Researcher: The target is a copper-binding protein from Pseudomonadota.

Target sequence: MLSVTAAAWTPGAFAQAAPANQAAAPASADLTDGEIRKVDKTTGKITIKHGRIKHLDMPAMTMVFQARDATLLDKVQAGDKVRFGADKDGEKLIVTDIQPIR

Starting nanobody sequence: DVQLVESGGGLVQPGGSLRLSCAYSGSIYRINTVDWYRQAPGKERELVAGIQFGADGYADSTNYADSVKGRFTISRDSAKNTVYLQMNSLKPEDTAVYYCNAKVFRPGRLSSYWGQGTQVTVSS

Here is the predicted structure of the unmutated complex.
Amino acid sequence: MLSVTAAAWTPGAFAQAAPANQAAAPASADLTDGEIRKVDKTTGKITIKHGRIKHLDMPAMTMVFQARDATLLDKVQAGDKVRFGADKDGEKLIVTDIQPIR
Amino acid sequence: DVQLVESGGGLVQPGGSLRLSCAYSGSIYRINTVDWYRQAPGKERELVAGIQFGADGYADSTNYADSVKGRFTISRDSAKNTVYLQMNSLKPEDTAVYYCNAKVFRPGRLSSYWGQGTQVTVSS
């Protein structure tokens, strides 16, 4: 009886469901194309000219990121084309994954 | 550094109109969003309208609280470094201090900045 009427389906009902858990899984699907402009292994920062990053509402631009793990920076150098994962930790912009492209 | 200055508030009768301005200045790398919030006495600050600045061939994207849809319009004039909130068909429940908030990309960060607020009073 009941649930039929609550059938506001759920597009908004997703918000009511157990929301936090389900959104986390597809982080790897958020990889973005970019070109490495600078790598600073001393500070752990990397400058990337990148395409739009949809989950951050970030337009295509050149931006400095903090590598989440310094070993990510060992895989790349300036001039490399890459696909990378980006995220936000508070106000800080971070790179979570980076994959060179030929 | 980024500074935001709101203006355009005032006293207006129900059914009237006001246009708020949020002028932004300073060392701006790239604005991501500008949002208008409001806070009425005894209430929590609430989002009223937002604009995400378009780039890369994307148009600006706007959003509104349900309570203001159809009455308020957010827009910008980049030549004047200003975001506007056109408020039409004003009601007593629109009485509040209105604040603009900008989220700005800076090297390594997405930083948030607030203006000081402008009072809007809708009363007979």

Modeller: Every structure and every outcome discussed here is computed rather than measured.

Researcher: Numbering sequentially along each chain, the first step is L110Q in the binder's CDR3. What happens?

Modeller: Predicted affinity increases, and Q110 is carried forward. The leucine rests against target K88 and forms a backbone hydrogen bond with target E91. Glutamine keeps both interactions and also hydrogen bonds to K88, which plausibly helps. The pose shifts too: binder N32 settles against target P59, and binder T33 hydrogen bonds to the backbone of target D57, while binder Y29, R30 and Q52 give up some packing.

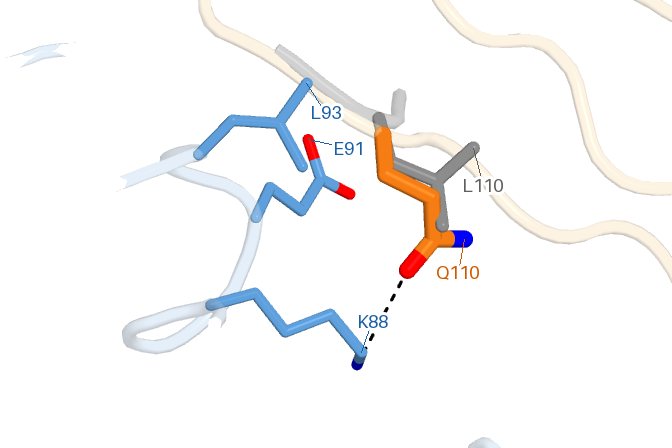
L110Q beside target K88, E91 and L93, with the old side chain in gray, the new one in orange and target residues in blue. Dashes in these pictures mark polar contacts in a single prediction; only those that persist from model to model count as bonds in the text.

Researcher: What about K103P, F105L and G108A together in CDR3?

Modeller: That is a large predicted loss, and the binder can no longer be placed with confidence. In the best design so far, K103 forms a salt bridge with target D57, F105 lies against target D57, M58, P59, M61 and L93, and G108 makes backbone hydrogen bonds with target V64 and L93. Proline removes a charge and constrains the backbone, leucine offers less surface than the ring, and alanine has less freedom than glycine. Any of these could be responsible.

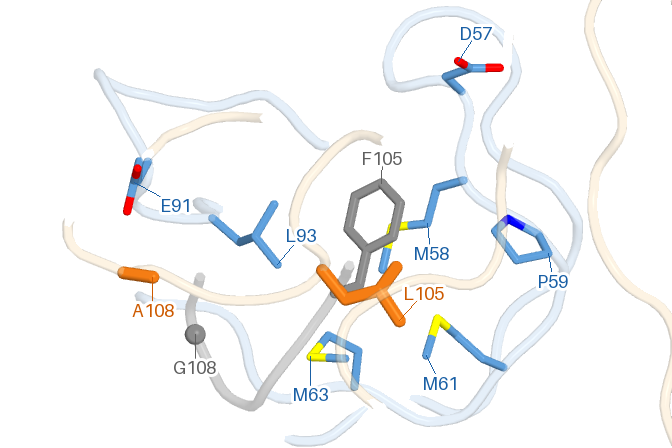
F105L and G108A laid onto the earlier design's pose, near target D57, M58, P59, M61 and L93.

Researcher: And F105Y, P107A and G108L, in the same loop?

Modeller: Predicted affinity decreases sharply. The tyrosine hydrogen bonds to the backbone of target L56 and D57 but lacks the phenylalanine's packing on D57 and L93. Alanine gives up the proline's contact with target V64 and only grazes M63. Leucine reaches target K45, V64, F65 and Q66, yet the backbone bond to V64 is gone. New contacts evidently need not make a better design, though no single mutation can be blamed.

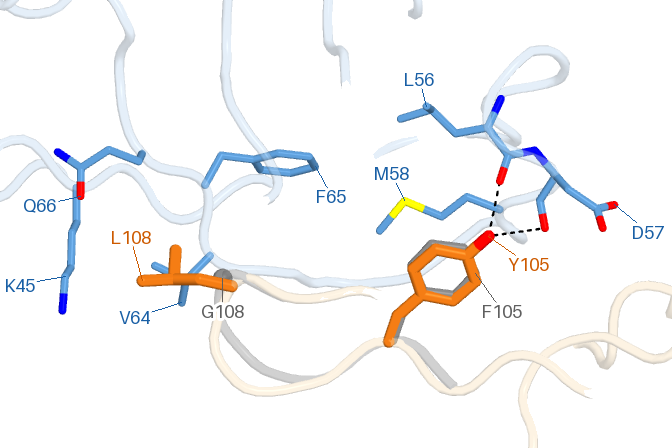
F105Y and G108L with target K45, L56, D57, M58, V64, F65 and Q66.

Researcher: Suppose D35P in CDR1 is combined with K103P and G108K in CDR3?

Modeller: The result is a large predicted loss, with no reliable binding position. Binder D35 sits near the like charge of target D57. Proline removes that charge, but the other mutations take away the lysine that pairs with D57 and put a long side chain where glycine bonds to the target's backbone. The prolines may also strain the binder's fold, and these effects cannot be separated.

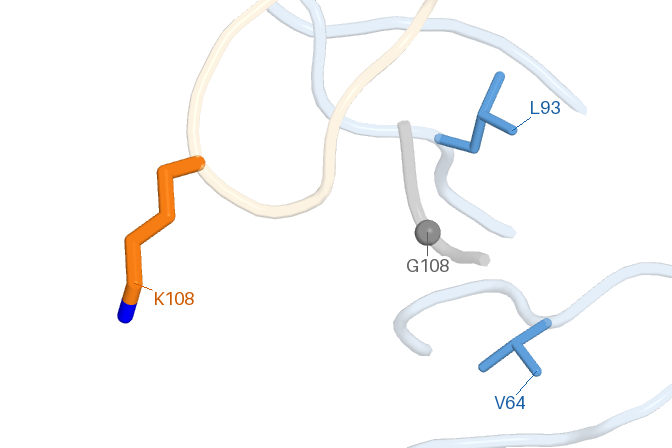
G108K laid onto the earlier design's pose, beside target V64 and L93.

Researcher: What does Q52F do in the binder's CDR2?

Modeller: It brings a steep decrease in predicted affinity. The glutamine hydrogen bonds to target R52 and D57 and touches P59, whereas the phenylalanine only leans on D57. Binder T33 also loses its hold on D57, although binder N32 picks up a backbone bond there. In this setting, the ring seems a poor exchange for the polar contacts.

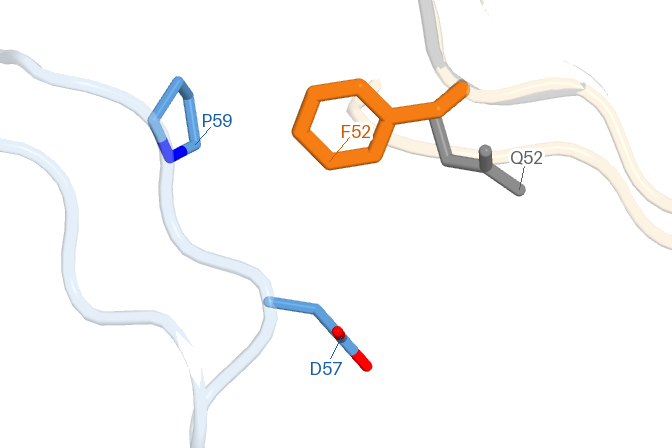
Q52F near target D57 and P59, with the old binder laid onto the new pose.

Researcher: How does I28T in CDR1 fare?

Modeller: Predicted affinity is essentially unchanged, so I28 stays. Neither residue touches the target consistently, which probably explains why a smaller, more polar side chain makes so little difference.

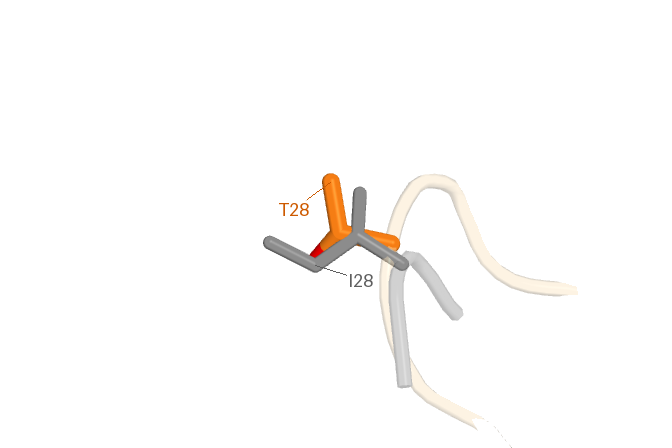
I28T, with no target residue close enough to be drawn.

Researcher: And R109K in CDR3?

Modeller: There is a large predicted loss. Arginine forms a salt bridge with target E91, while lysine merely rests against it. The pose shifts, and the hydrogen bonds from binder T33 to target D57 and from binder Q52 to target R52 disappear. Positive charge alone appears insufficient, perhaps because the bridge needs arginine's reach and broad guanidinium group.

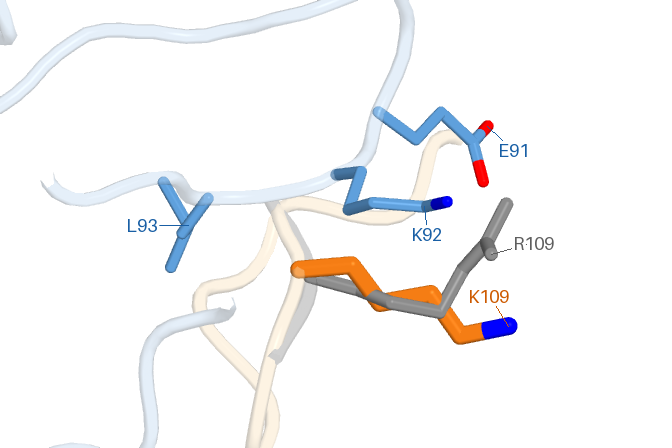
R109K beside target E91, K92 and L93.

Researcher: What comes of Y58Q in CDR2?

Modeller: Predicted affinity decreases. The tyrosine lies against A60 in a target loop, and glutamine finds no lasting contact. Binder N32 and T33 also lose their contacts with that loop, at P59 and D57. Binder F105 and Q110 gain contacts elsewhere, apparently without making up the difference.

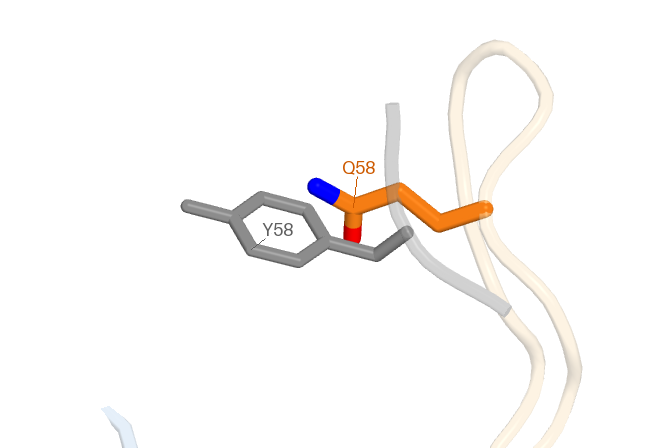
Y58Q, with the old binder laid onto the new pose and no target residue close enough to be drawn.

Researcher: What if that position takes lysine, Y58K?

Modeller: This too is a predicted loss. The contact with target A60 goes, the pose shifts, and binder N32 and T33 lose the same interactions, though T33 now touches target P59. Since both flexible, polar replacements fall short, the flat ring probably helps seat the binder against this loop.

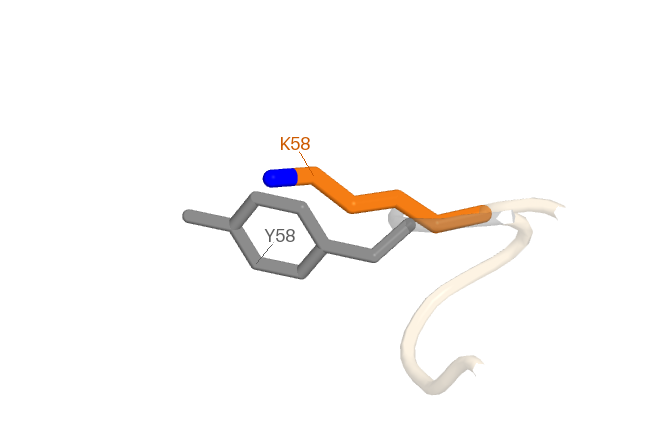
Y58K, with the old binder laid onto the new pose and no target residue close enough to be drawn.

Researcher: How about S111W in CDR3?

Modeller: Predicted affinity decreases greatly, and no dependable pose emerges. The serine only brushes target E91, so there is little direct contact to lose. Tryptophan may be too bulky next to binder R109 and Q110, which engage E91, but without a pose that remains an inference.

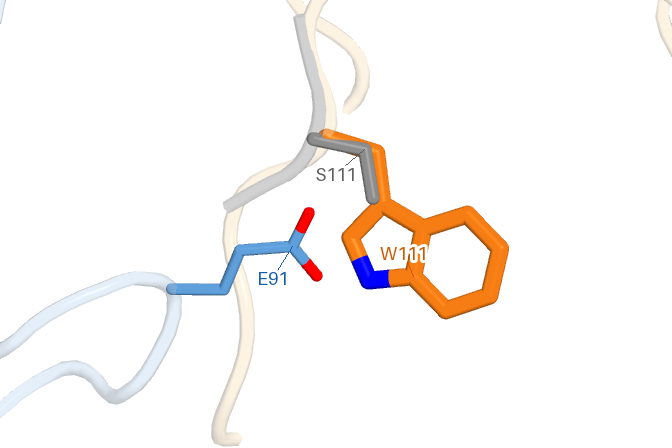
S111W laid onto the earlier design's pose, beside target E91.

Researcher: What is the effect of P107D, also in CDR3?

Modeller: It gives a predicted gain and joins Q110 in the best design so far. Proline packs against target V64, while aspartate only skims M63 and V64. Binder G108 loses its backbone bond to V64, and binder R109 adds packing against target E91. These contacts do not readily explain the gain, though removing proline may let the loop relax.

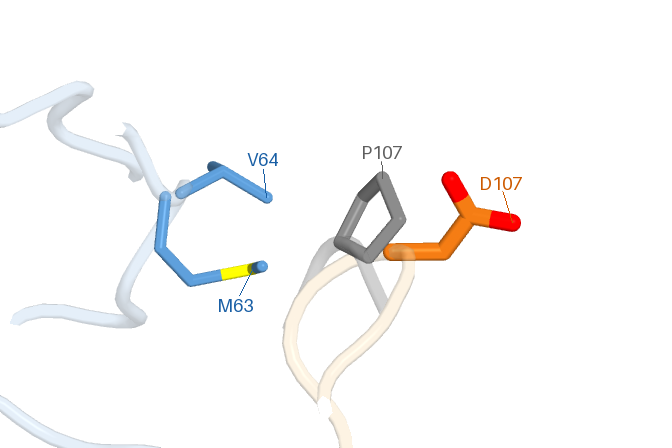
P107D beside target M63 and V64.

Researcher: And D35S in CDR1?

Modeller: A large predicted loss follows, and the binder's placement becomes uncertain. Serine removes the negative charge near target D57, which might be expected to help, so the contacts do not account for this result. Simply taking that charge away is not enough.

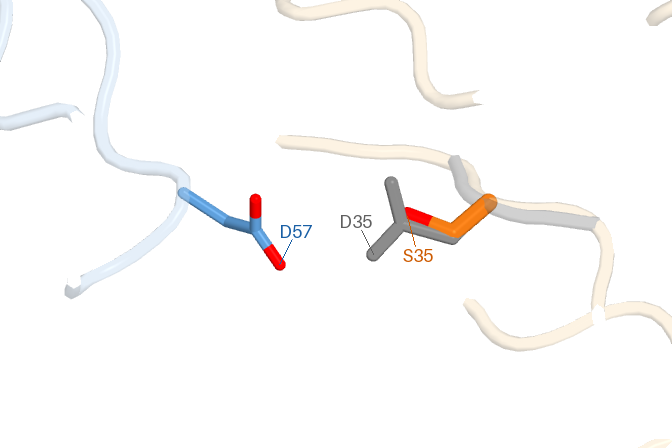
D35S laid onto the earlier design's pose, beside target D57.

Researcher: What happens with D35L, Q52F and Q110I, one in each CDR?

Modeller: Predicted affinity increases, and all three are carried forward. Leucine replaces the like charge near target D57 with packing against it. Phenylalanine trades the glutamine's hydrogen bond to target R52 for contact across R52, D57 and P59. Isoleucine gives up the hydrogen bond to target K88, but fits against K88, E91 and L93 and keeps the backbone bond to E91. Binder K103 loses its salt bridge to D57.

Nonpolar side chains can cover the carbon-rich parts of charged residues, which may be the benefit here. Q52F alone gave a large predicted loss on an earlier design, so its effect may depend on its neighbors. The credit belongs to the combination.

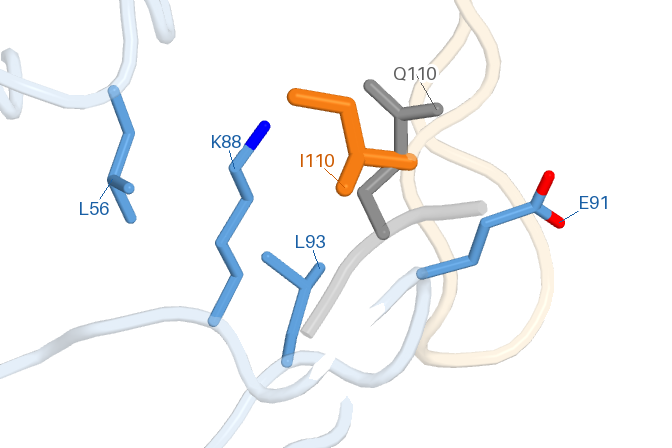
Q110I with target L56, K88, E91 and L93.

Researcher: What about N32Q in CDR1 with R109N and I110A in CDR3?

Modeller: That produces a large predicted loss. The pose shifts, with residue 32 leaving target P59 for K88. Asparagine at 109 has no stable contact in place of the salt bridge to target E91. Alanine at 110 loses the isoleucine's packing and backbone bond and just grazes target H55. Binder K103 regains its salt bridge, but binder F105 leaves target L93 and framework N63 loses its hydrogen bond to target R52. Losing the grip around E91 is a plausible cause, though no mutation is isolated.

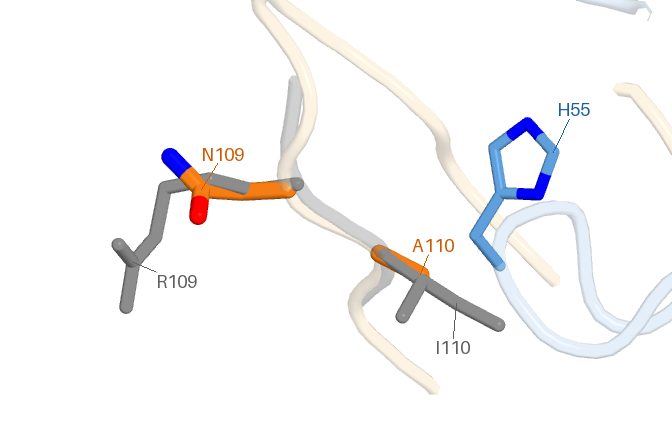
I110A and R109N near target H55, with the old binder laid onto the new pose.

Researcher: How does I31P in CDR1 turn out?

Modeller: There is no appreciable predicted change, and I31 is retained. Neither isoleucine nor proline makes steady contact with the target. The salt bridge from binder K103 to target D57 returns without evident benefit.

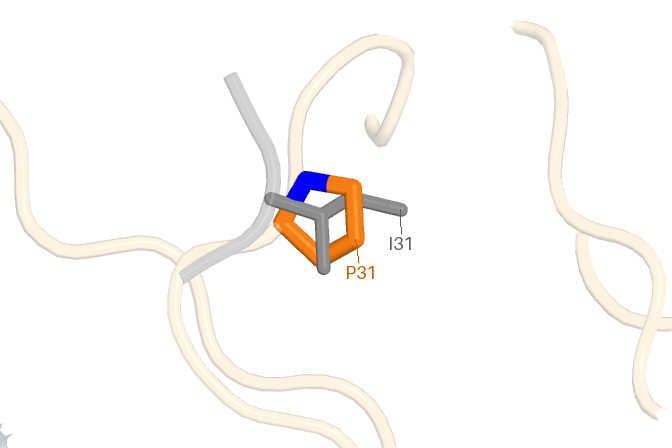
I31P, with no target residue close enough to be drawn.

Researcher: And S112E in CDR3?

Modeller: Predicted affinity stays about level, so S112 remains. Like the serine, the glutamate has no regular partner on the target. Binder K103 again pairs with target D57, suggesting that this bridge is not decisive here.

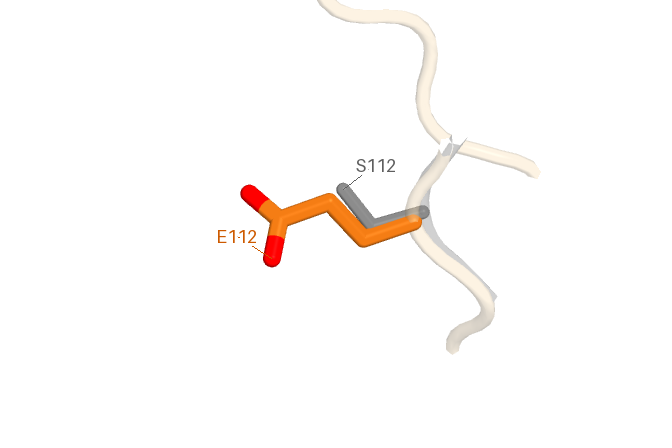
S112E, with no target residue close enough to be drawn.

Researcher: Which design is best overall?

Modeller: The one carrying D35L, Q52F, P107D and L110I, the last reached by way of glutamine. It shows a large predicted gain over the starting nanobody, and its interface is modelled with confidence.

Final sequence: DVQLVESGGGLVQPGGSLRLSCAYSGSIYRINTVLWYRQAPGKERELVAGIFFGADGYADSTNYADSVKGRFTISRDSAKNTVYLQMNSLKPEDTAVYYCNAKVFRDGRISSYWGQGTQVTVSS

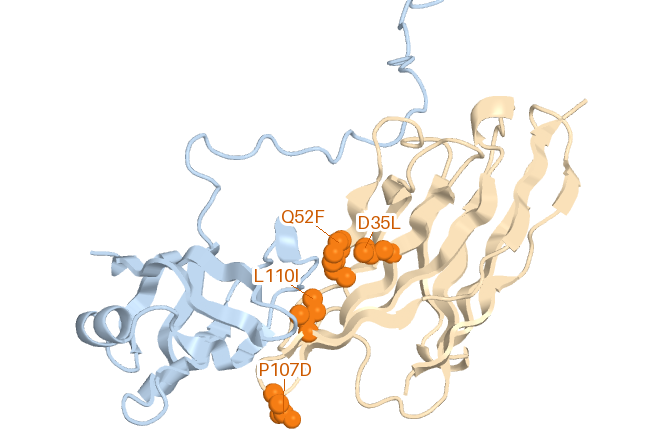
The whole final complex, with the target in pale blue, the binder in pale orange and side chains that differ from the start as orange spheres.

Researcher: What does this target want from a binder?

Modeller: The predictions favor holding two patches. Around the target's D57 to A60 loop, they favor close packing, with binder L35 and K103 on D57, N32 on P59, F52 across R52, D57 and P59, and the Y58 ring on A60. Hydrogen bonds from binder T33 and N63 add to this. The aromatic binder F105 spans that loop and reaches target M61 and L93.

Around target K88, E91 and L93, they favor arginine at binder 109 for the salt bridge, and a residue at 110 that packs while keeping its backbone bond to E91. Glycine at 108, which bonds to the backbone of L93, is the cautious choice, though it was only ever replaced alongside other mutations. Aspartate is preferred to proline at 107.

In the binder, the predictions argue against lysine at 109, tryptophan at 111, serine at 35, glutamine or lysine at 58, and introducing F52 by itself. The mutations tried at 28, 31 and 112 make little predicted difference.